The starting design was an 83-residue minibinder of three helices, set against a largely helical surface of the HrpF protein from Enterobacterales. Every structure and outcome described here was predicted by computer, and none has been tested at the bench.

Target sequence: MSSDPIQRRLIQEVVSTQNSMASVAQQDAGQPYDIGDMYAFNFALQDVANANWANSQYTQYKYGISKAIINAIN

Starting binder: SLEDVINYLKNIDAFSKKAPGPLSKVLSSAKSAISSELSKLIAAADDDEDEEKEEKAMSKIAKAQISATKAFQKELEKEEEEQ

Computed backbone of the complex, before any changes:
Amino acid sequence: MSSDPIQRRLIQEVVSTQNSMASVAQQDAGQPYDIGDMYAFNFALQDVANANWANSQYTQYKYGISKAIINAIN
Amino acid sequence: SLEDVINYLKNIDAFSKKAPGPLSKVLSSAKSAISSELSKLIAAADDDEDEEKEEKAMSKIAKAQISATKAFQKELEKEEEEQ
Repeated sequence: MSSDPIQRRLIQEVVSTQNSMASVAQQDAGQPYDIGDMYAFNFALQDVANANWANSQYTQYKYGISKAIINAIN
Repeated sequence: SLEDVINYLKNIDAFSKKAPGPLSKVLSSAKSAISSELSKLIAAADDDEDEEKEEKAMSKIAKAQISATKAFQKELEKEEEEQ
């Protein structure tokens, strides 16, 4: 696990949102999805997208800092 | 991660098989777009020296996931209003 507490929290959110999405998507197929199921899946989609976006943006931020430091010493 | 994107595609595929036609169509389009970006991520991962390329591919996947969420929500609101 990363020693970066921000990155650790972001990764935990990605995992958590993926688990929630799987739970909604893999309900027993014997019943038709109702409108509540559709909204639940939409919330799960949103949660996964937001978690992945935040993690991606934080990773790019860290990479940008490292690149700026390298360029400054060259 | 790559595994997270694979799981995402697996879950939208599973849900699309049971969703009403218009919502299923939105999910199928999202699957196609994100699968295309996943192929680019796999290619970037094969090239060990281009970490920036991998990060850009992940960012595009995240943007595609946001777009899919918005399209699904919009279609869901239309389905609710048509009842």

In binder helix 1, Y8, I12 and F15 covered a hydrophobic patch that included target M21, F41 and L45. Helix 2 added L23 and L27 beside target M38 and F41. Helix 3 ran from target Y63, past W53, to Y39. Each round altered the template, meaning the best design so far.

## Round 1: A14I

The binder was modified through A14I, and its predicted affinity rose. The alanine in helix 1 had only grazed target A25, whereas isoleucine rested against both A25 and Q26. The larger side chain probably buried surface that a methyl group could not reach. A14I entered the template.

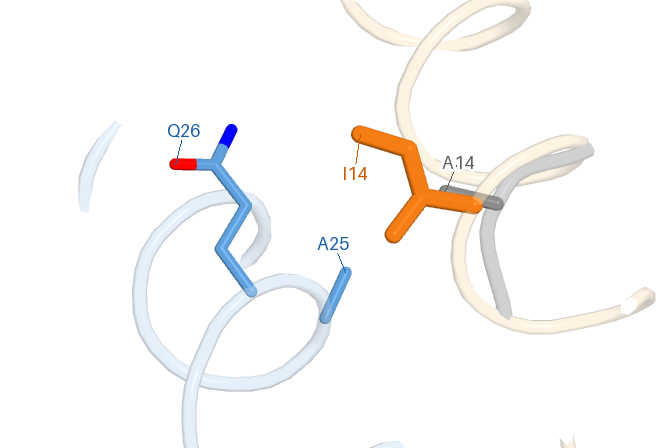
A14I beside target A25 and Q26, with the old side chain gray, the new one orange and target residues blue. The close-ups each come from a single predicted structure, whose polar contacts are dashed; the discussion ignores those that don't recur across predictions.

## Round 2: S59A and Q65T

The S59A and Q65T variant was expected to bind far more weakly than the template. In helix 3, S59 had hydrogen-bonded to target Q60, and Q65 to target N52. The variant could not be placed reliably and was dropped. Alanine lacks a hydroxyl and threonine is shorter than glutamine, so either bond may have been lost.

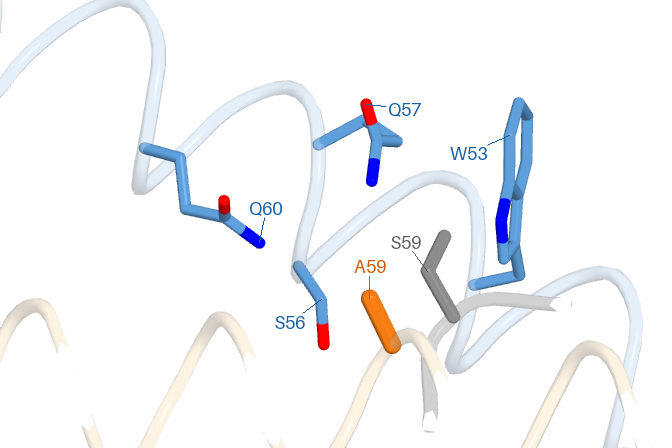
S59A near target W53, S56, Q57 and Q60.

## Round 3: I12L

I12L, within helix 1, had an essentially neutral influence on predicted binding. Leucine lay against target M21 and F41 just as isoleucine had, suggesting that this hydrophobic patch accepted either isomer. The template kept I12.

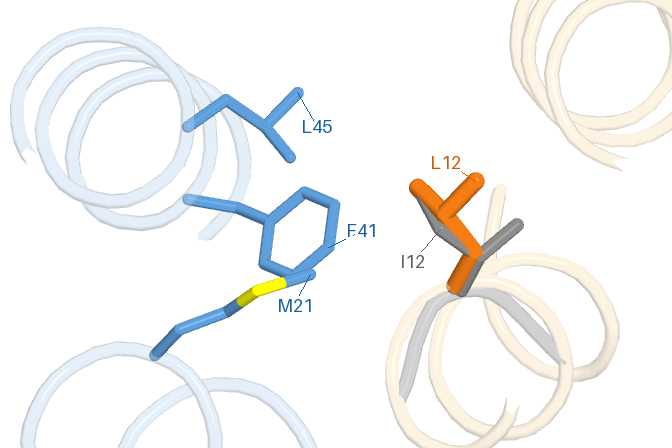
I12L with target M21, F41 and L45.

## Round 4: K18D and L27Q

K18D with L27Q was predicted to strongly disfavor complex formation. Binder K18 had touched target P32, and binder L27 the ring of target F41. No dependable complex emerged, and both changes were discarded. A shorter, oppositely charged residue in helix 1 or a polar amide beside that ring could have been responsible.

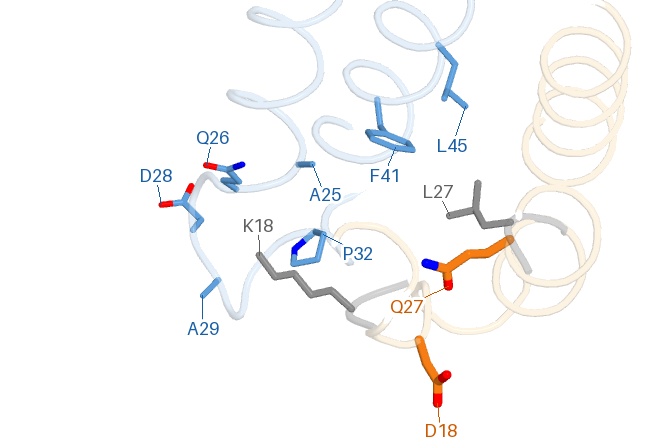
K18D and L27Q laid onto the template's pose, near target P32 and F41.

## Round 5: I66M

The prediction for I66M was roughly unaltered binding. Isoleucine in helix 3 had leaned on target W53, and methionine reached target A49 as well. The cost of ordering a more flexible chain may have offset that gain, and the template stayed as it was.

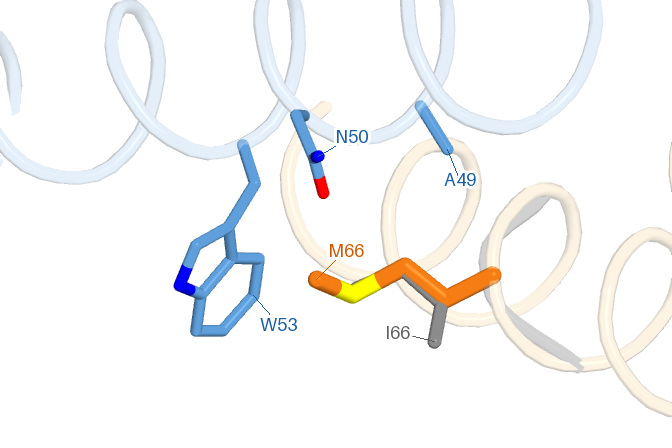
I66M beside target A49, N50 and W53.

## Round 6: T69Y

When T69Y was introduced into the template, modelled binding declined sharply. This helix 3 threonine had nestled against target L45 and Q46 and hydrogen-bonded to the L45 backbone. The variant had no convincing placement and was set aside. An aromatic ring was probably too large for so close an approach.

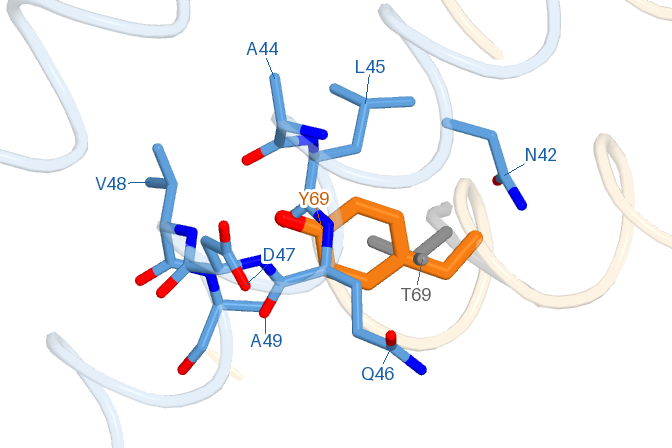
T69Y overlaid on the template's pose, among target N42, L45, Q46 and A49.

## Round 7: T69Q

With T69Q as the modification, predicted affinity fell steeply. The binder's position was again uncertain, so T69 stayed. Glutamine, like tyrosine, can donate a hydrogen bond, which suggests that polarity was insufficient and that threonine's short reach suited the backbone of target L45.

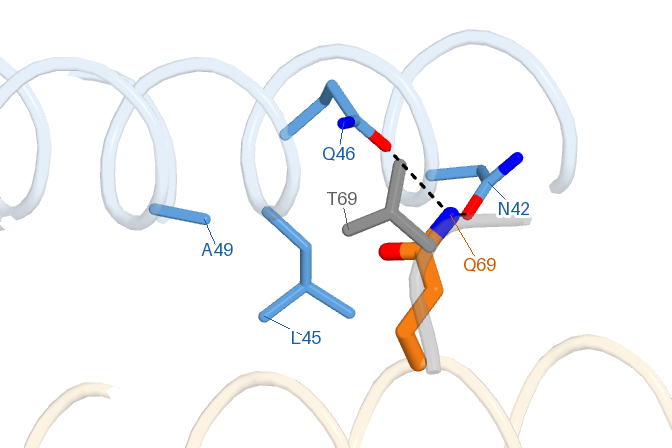
T69Q with target N42, L45, Q46 and A49.

## Round 8: N11M and I14Q

Compared with the template, the N11M and I14Q variant was expected to bind much more weakly. Binder N11 had contacted target M21, A22 and A25 while hydrogen-bonding to Q26, and binder I14 had covered target A25 and Q26. The pair gave no clear binding mode and was not kept. Removing the amide at 11 or adding one at 14 may have mismatched this surface.

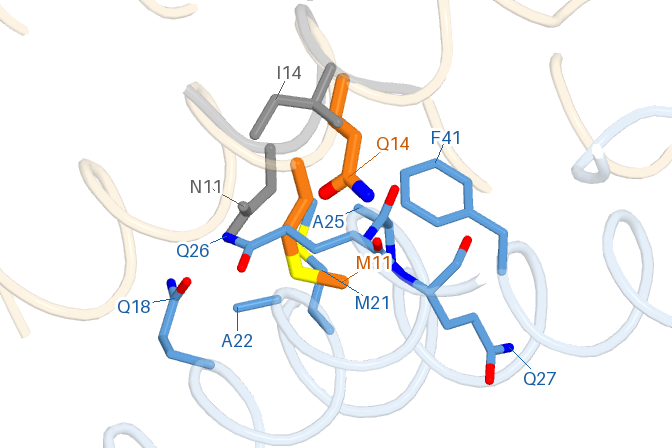
N11M and I14Q laid onto the template's pose, near target M21, A22, A25 and Q26.

## Round 9: E52D and F72L

E52D and F72L, both in helix 3, heavily disfavored predicted binding. Binder E52 had met target Y63, while the ring of binder F72 had spanned target F41, N42 and L45. Both replacements were smaller and may have fallen short of their partners, though the complex was too uncertain to show this. Neither was retained.

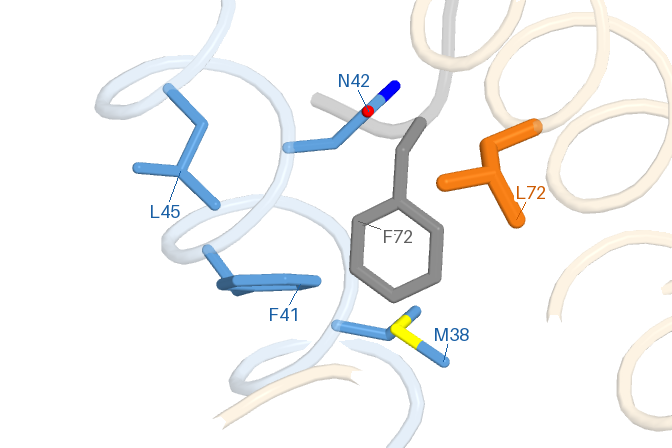
F72L among target M38, F41, N42 and L45.

## Round 10: D4L and F15M

D4L with F15M likely favored complex formation, according to the prediction. Binder L4 kept the backbone hydrogen bond to target Q18 and shifted from target V14 to V15. Binder M15 held target M38 and F41 but gave up A25 and P32, and binder Y8 gained a backbone hydrogen bond to target Q18. Replacing a charge beside the valines plausibly helped, but neither change was tested alone. Both joined the template.

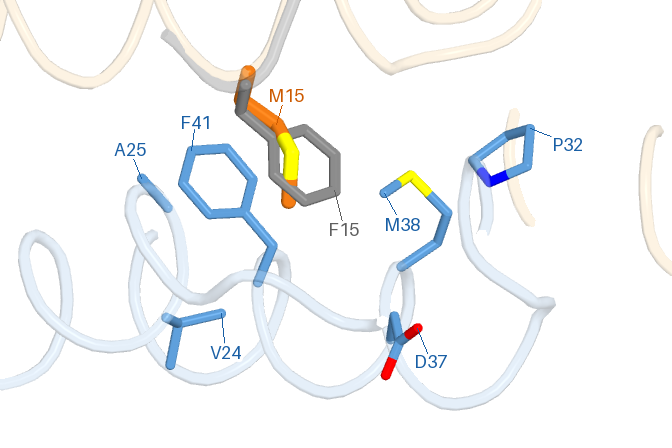
F15M near target A25, P32, M38 and F41.

## Round 11: A19Q

For A19Q, the computed result was severely impaired binding. This alanine, in the loop after helix 1, had just brushed target Y33 and M38. Such light contact hardly explains the loss, and no trustworthy arrangement was found. Glutamine may have crowded the loop, and A19 remained.

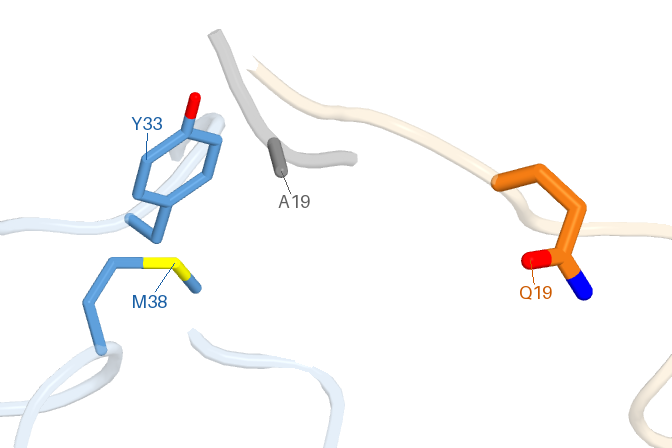
A19Q overlaid on the template's pose, beside target Y33 and M38.

## Round 12: E55P, S59F and F72H

When E55P, S59F and F72H were introduced, predicted binding dropped markedly. Binder P55 traded target Q60 for Y63, and binder F59 touched target Q57 without serine's hydrogen bond to Q60. Binder H72 kept target M38 and N42 but lost F41 and L45, while binder N11 and I14 parted from target Q26. Proline may have strained helix 3, and histidine was probably too polar for the patch. All three were discarded.

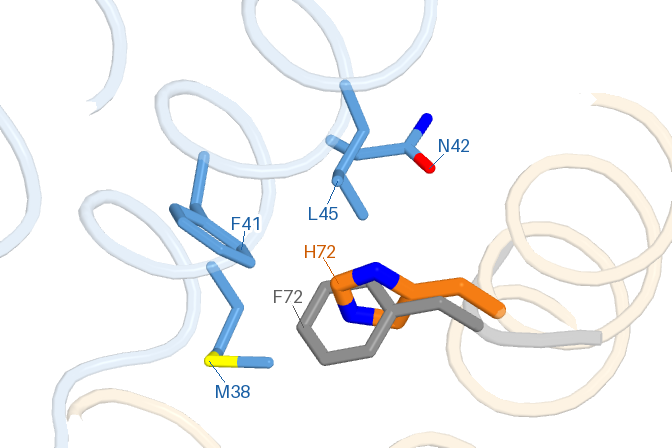
F72H with target M38, F41, N42 and L45.

## Round 13: L76D and E80D

The binder was altered through L76D and E80D, and its computed affinity fell greatly. Late in helix 3, L76 had sat among target I35, M38 and Y39, and binder E80 had hydrogen-bonded to that tyrosine. The variant lacked a credible pose and was dropped. Burying a carboxylate was probably costly, although shortening E80 may have contributed.

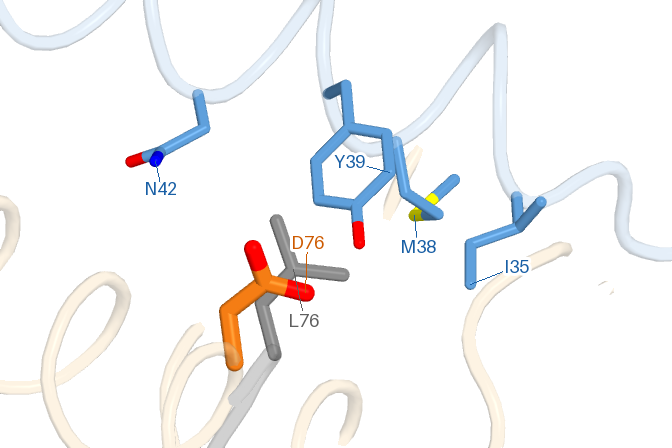
L76D among target I35, M38, Y39 and N42.

## Round 14: M15V

The M15V variant was expected to bind about as tightly as the template. Valine kept target M38 and F41 and added A25 and Y33, but hydrogen bonds from binder Y8 to target Q18 and binder E52 to target Y63 disappeared. Gains and losses may have cancelled, and M15 stayed.

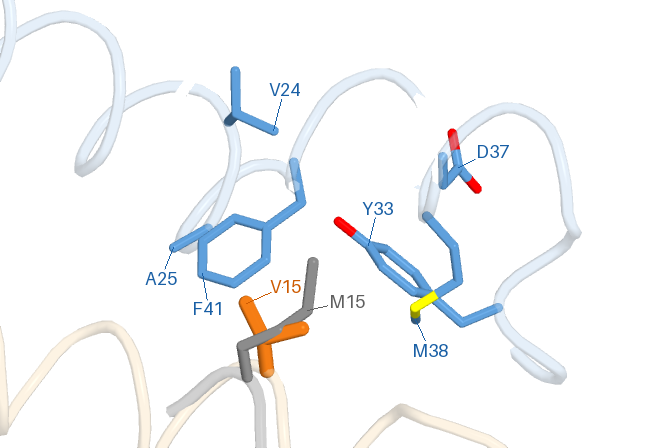
M15V near target A25, Y33, M38 and F41.

## Round 15: I12L and L76I

I12L and L76I together favored predicted binding. Binder L12 added target L45, binder I76 exchanged target I35 for N42, and binder E80 picked up I35. Helix 1 lost some contacts with target Q18, Q26 and M38. Since I12L alone had been neutral on an earlier template, L76I or the combination may have mattered. Both were carried forward.

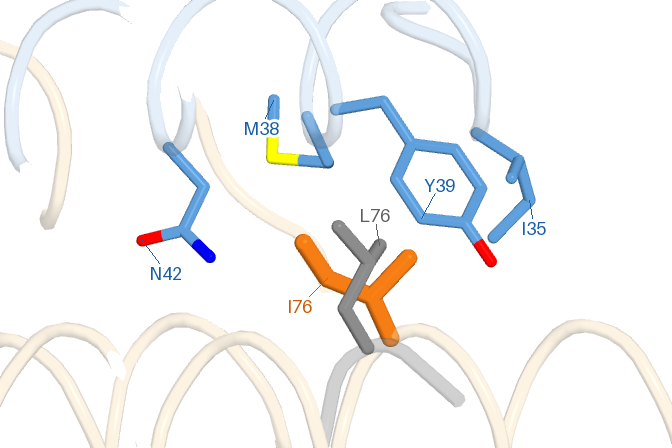
L76I beside target I35, M38, Y39 and N42.

## Round 16: M15S, A62V and I66L

M15S, A62V and I66L were computed to disfavor complex formation by a wide margin. Binder M15 had covered target V24, A25 and F41, while binder A62 and I66 had both met target W53. The variant could not be positioned with confidence and was rejected. Serine may have left hydrophobic surface bare, or valine crowded the tryptophan, but the effects could not be separated.

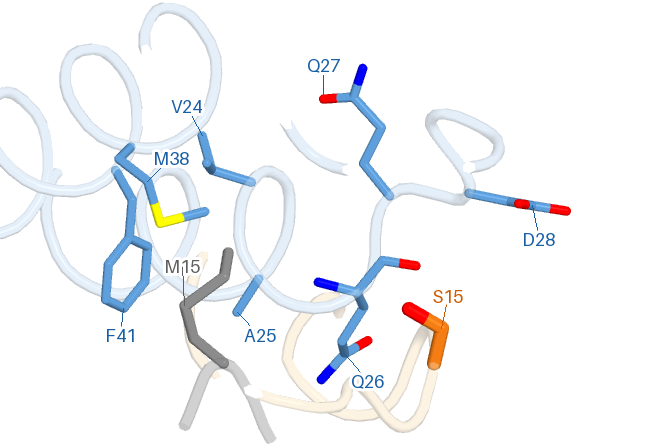
M15S laid onto the template's pose, near target V24, A25, M38 and F41.

## Round 17: Q65I and E77K

The prediction for Q65I with E77K was greatly weakened binding. Binder Q65 had rested on target A49 and hydrogen-bonded to N52, whereas binder E77 had scarcely reached target Y39. No reliable complex resulted, and the template stood. As in round 2, losing the glutamine's bond was a plausible cause, though the accompanying change, here a charge reversal, could also have mattered.

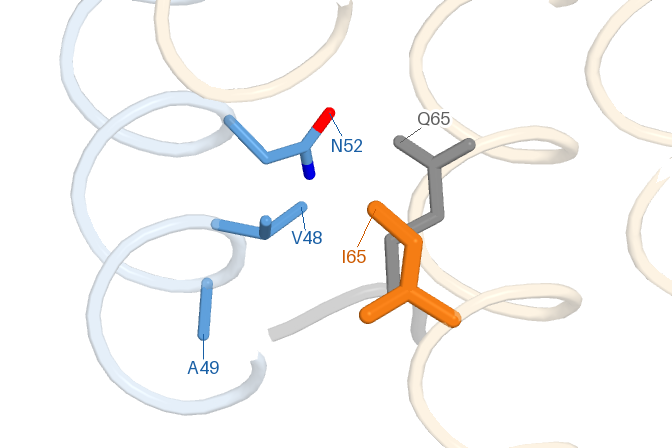
Q65I with target V48, A49 and N52.

## Round 18: E55Y and E80V

When E55Y and E80V were introduced, modelled binding held about steady. Binder Y55 kept target T59 and added Y63 and a backbone hydrogen bond to Q60. Binder V80 kept target I35 but lost both packing and hydrogen bonding with Y39. A gain at one end of helix 3 perhaps balanced a loss at the other, and neither change was adopted.

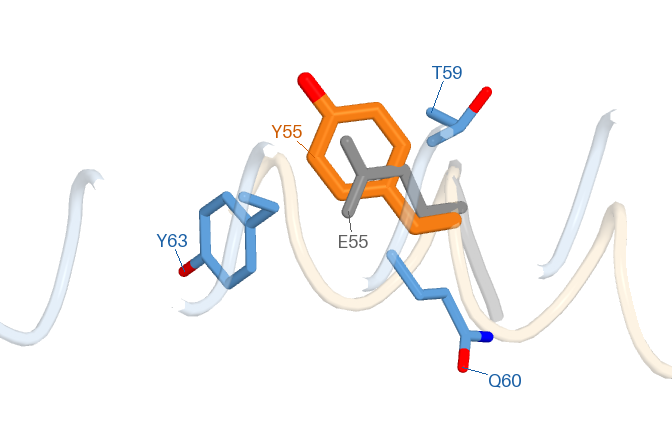
E55Y beside target T59, Q60 and Y63.

## Round 19: E55V, K63L and I66L

The binder was modified through E55V, K63L and I66L, and its predicted affinity rose. Binder V55 added target Q60 and Y63 to T59, binder L63 replaced lysine against target W53, and binder L66 reached target A49 as well as W53. Elsewhere, binder M15 gained target M21 and L45, while binder L12 and L27 left target F41. Nonpolar side chains probably suited the target's aromatic rings, though no single change could be credited. All three were kept.

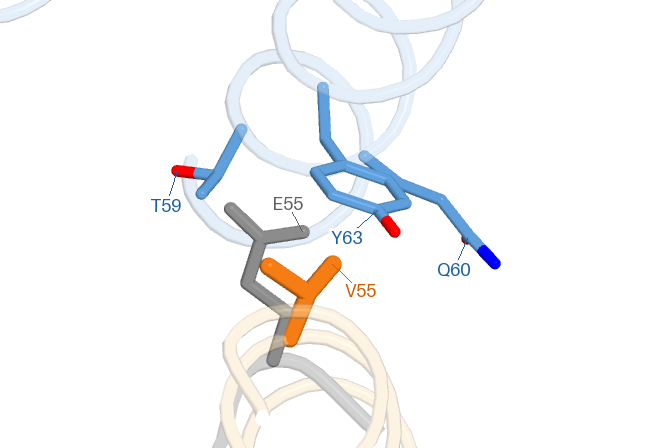
E55V beside target T59, Q60 and Y63.

## What the target asked of a binder

The best design came from round 19 and carried D4L, I12L, A14I, F15M, E55V, K63L, I66L and L76I. It was predicted to bind far better than the start, with a confidently modelled interface.

Final binder: SLELVINYLKNLDIMSKKAPGPLSKVLSSAKSAISSELSKLIAAADDDEDEEKEVKAMSKIALAQLSATKAFQKEIEKEEEEQ

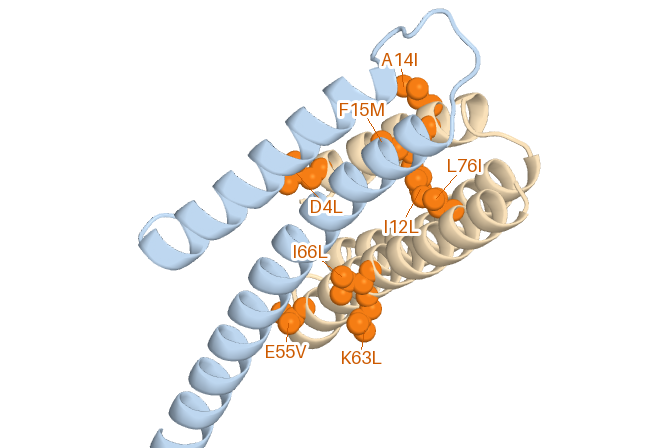
The final complex, with the target pale blue, the binder pale orange and side chains that differ from the start as orange spheres.

The predictions favored hydrophobic side chains along two binder helices. In helix 1, L4, Y8, L12, I14 and M15 covered the target from V15 to A25, together with F41 and L45, and valine served about equally at binder position 15. In helix 3, V55 met target Y63, L63 and L66 met target W53, and aromatic F72 and aliphatic I76 lay around target M38.

The predictions also favored keeping particular polar residues, most clearly the compact T69 against target L45. Binder N11 and Q65, bonded to target Q26 and N52, appeared worth preserving, as did binder S59, although all were changed only in combination. The clearest things to avoid were larger side chains at binder positions 19 and 69. Combined changes also argued, less certainly, against polar or charged replacements at binder positions 14, 15, 27, 72 and 76, and against proline within helix 3.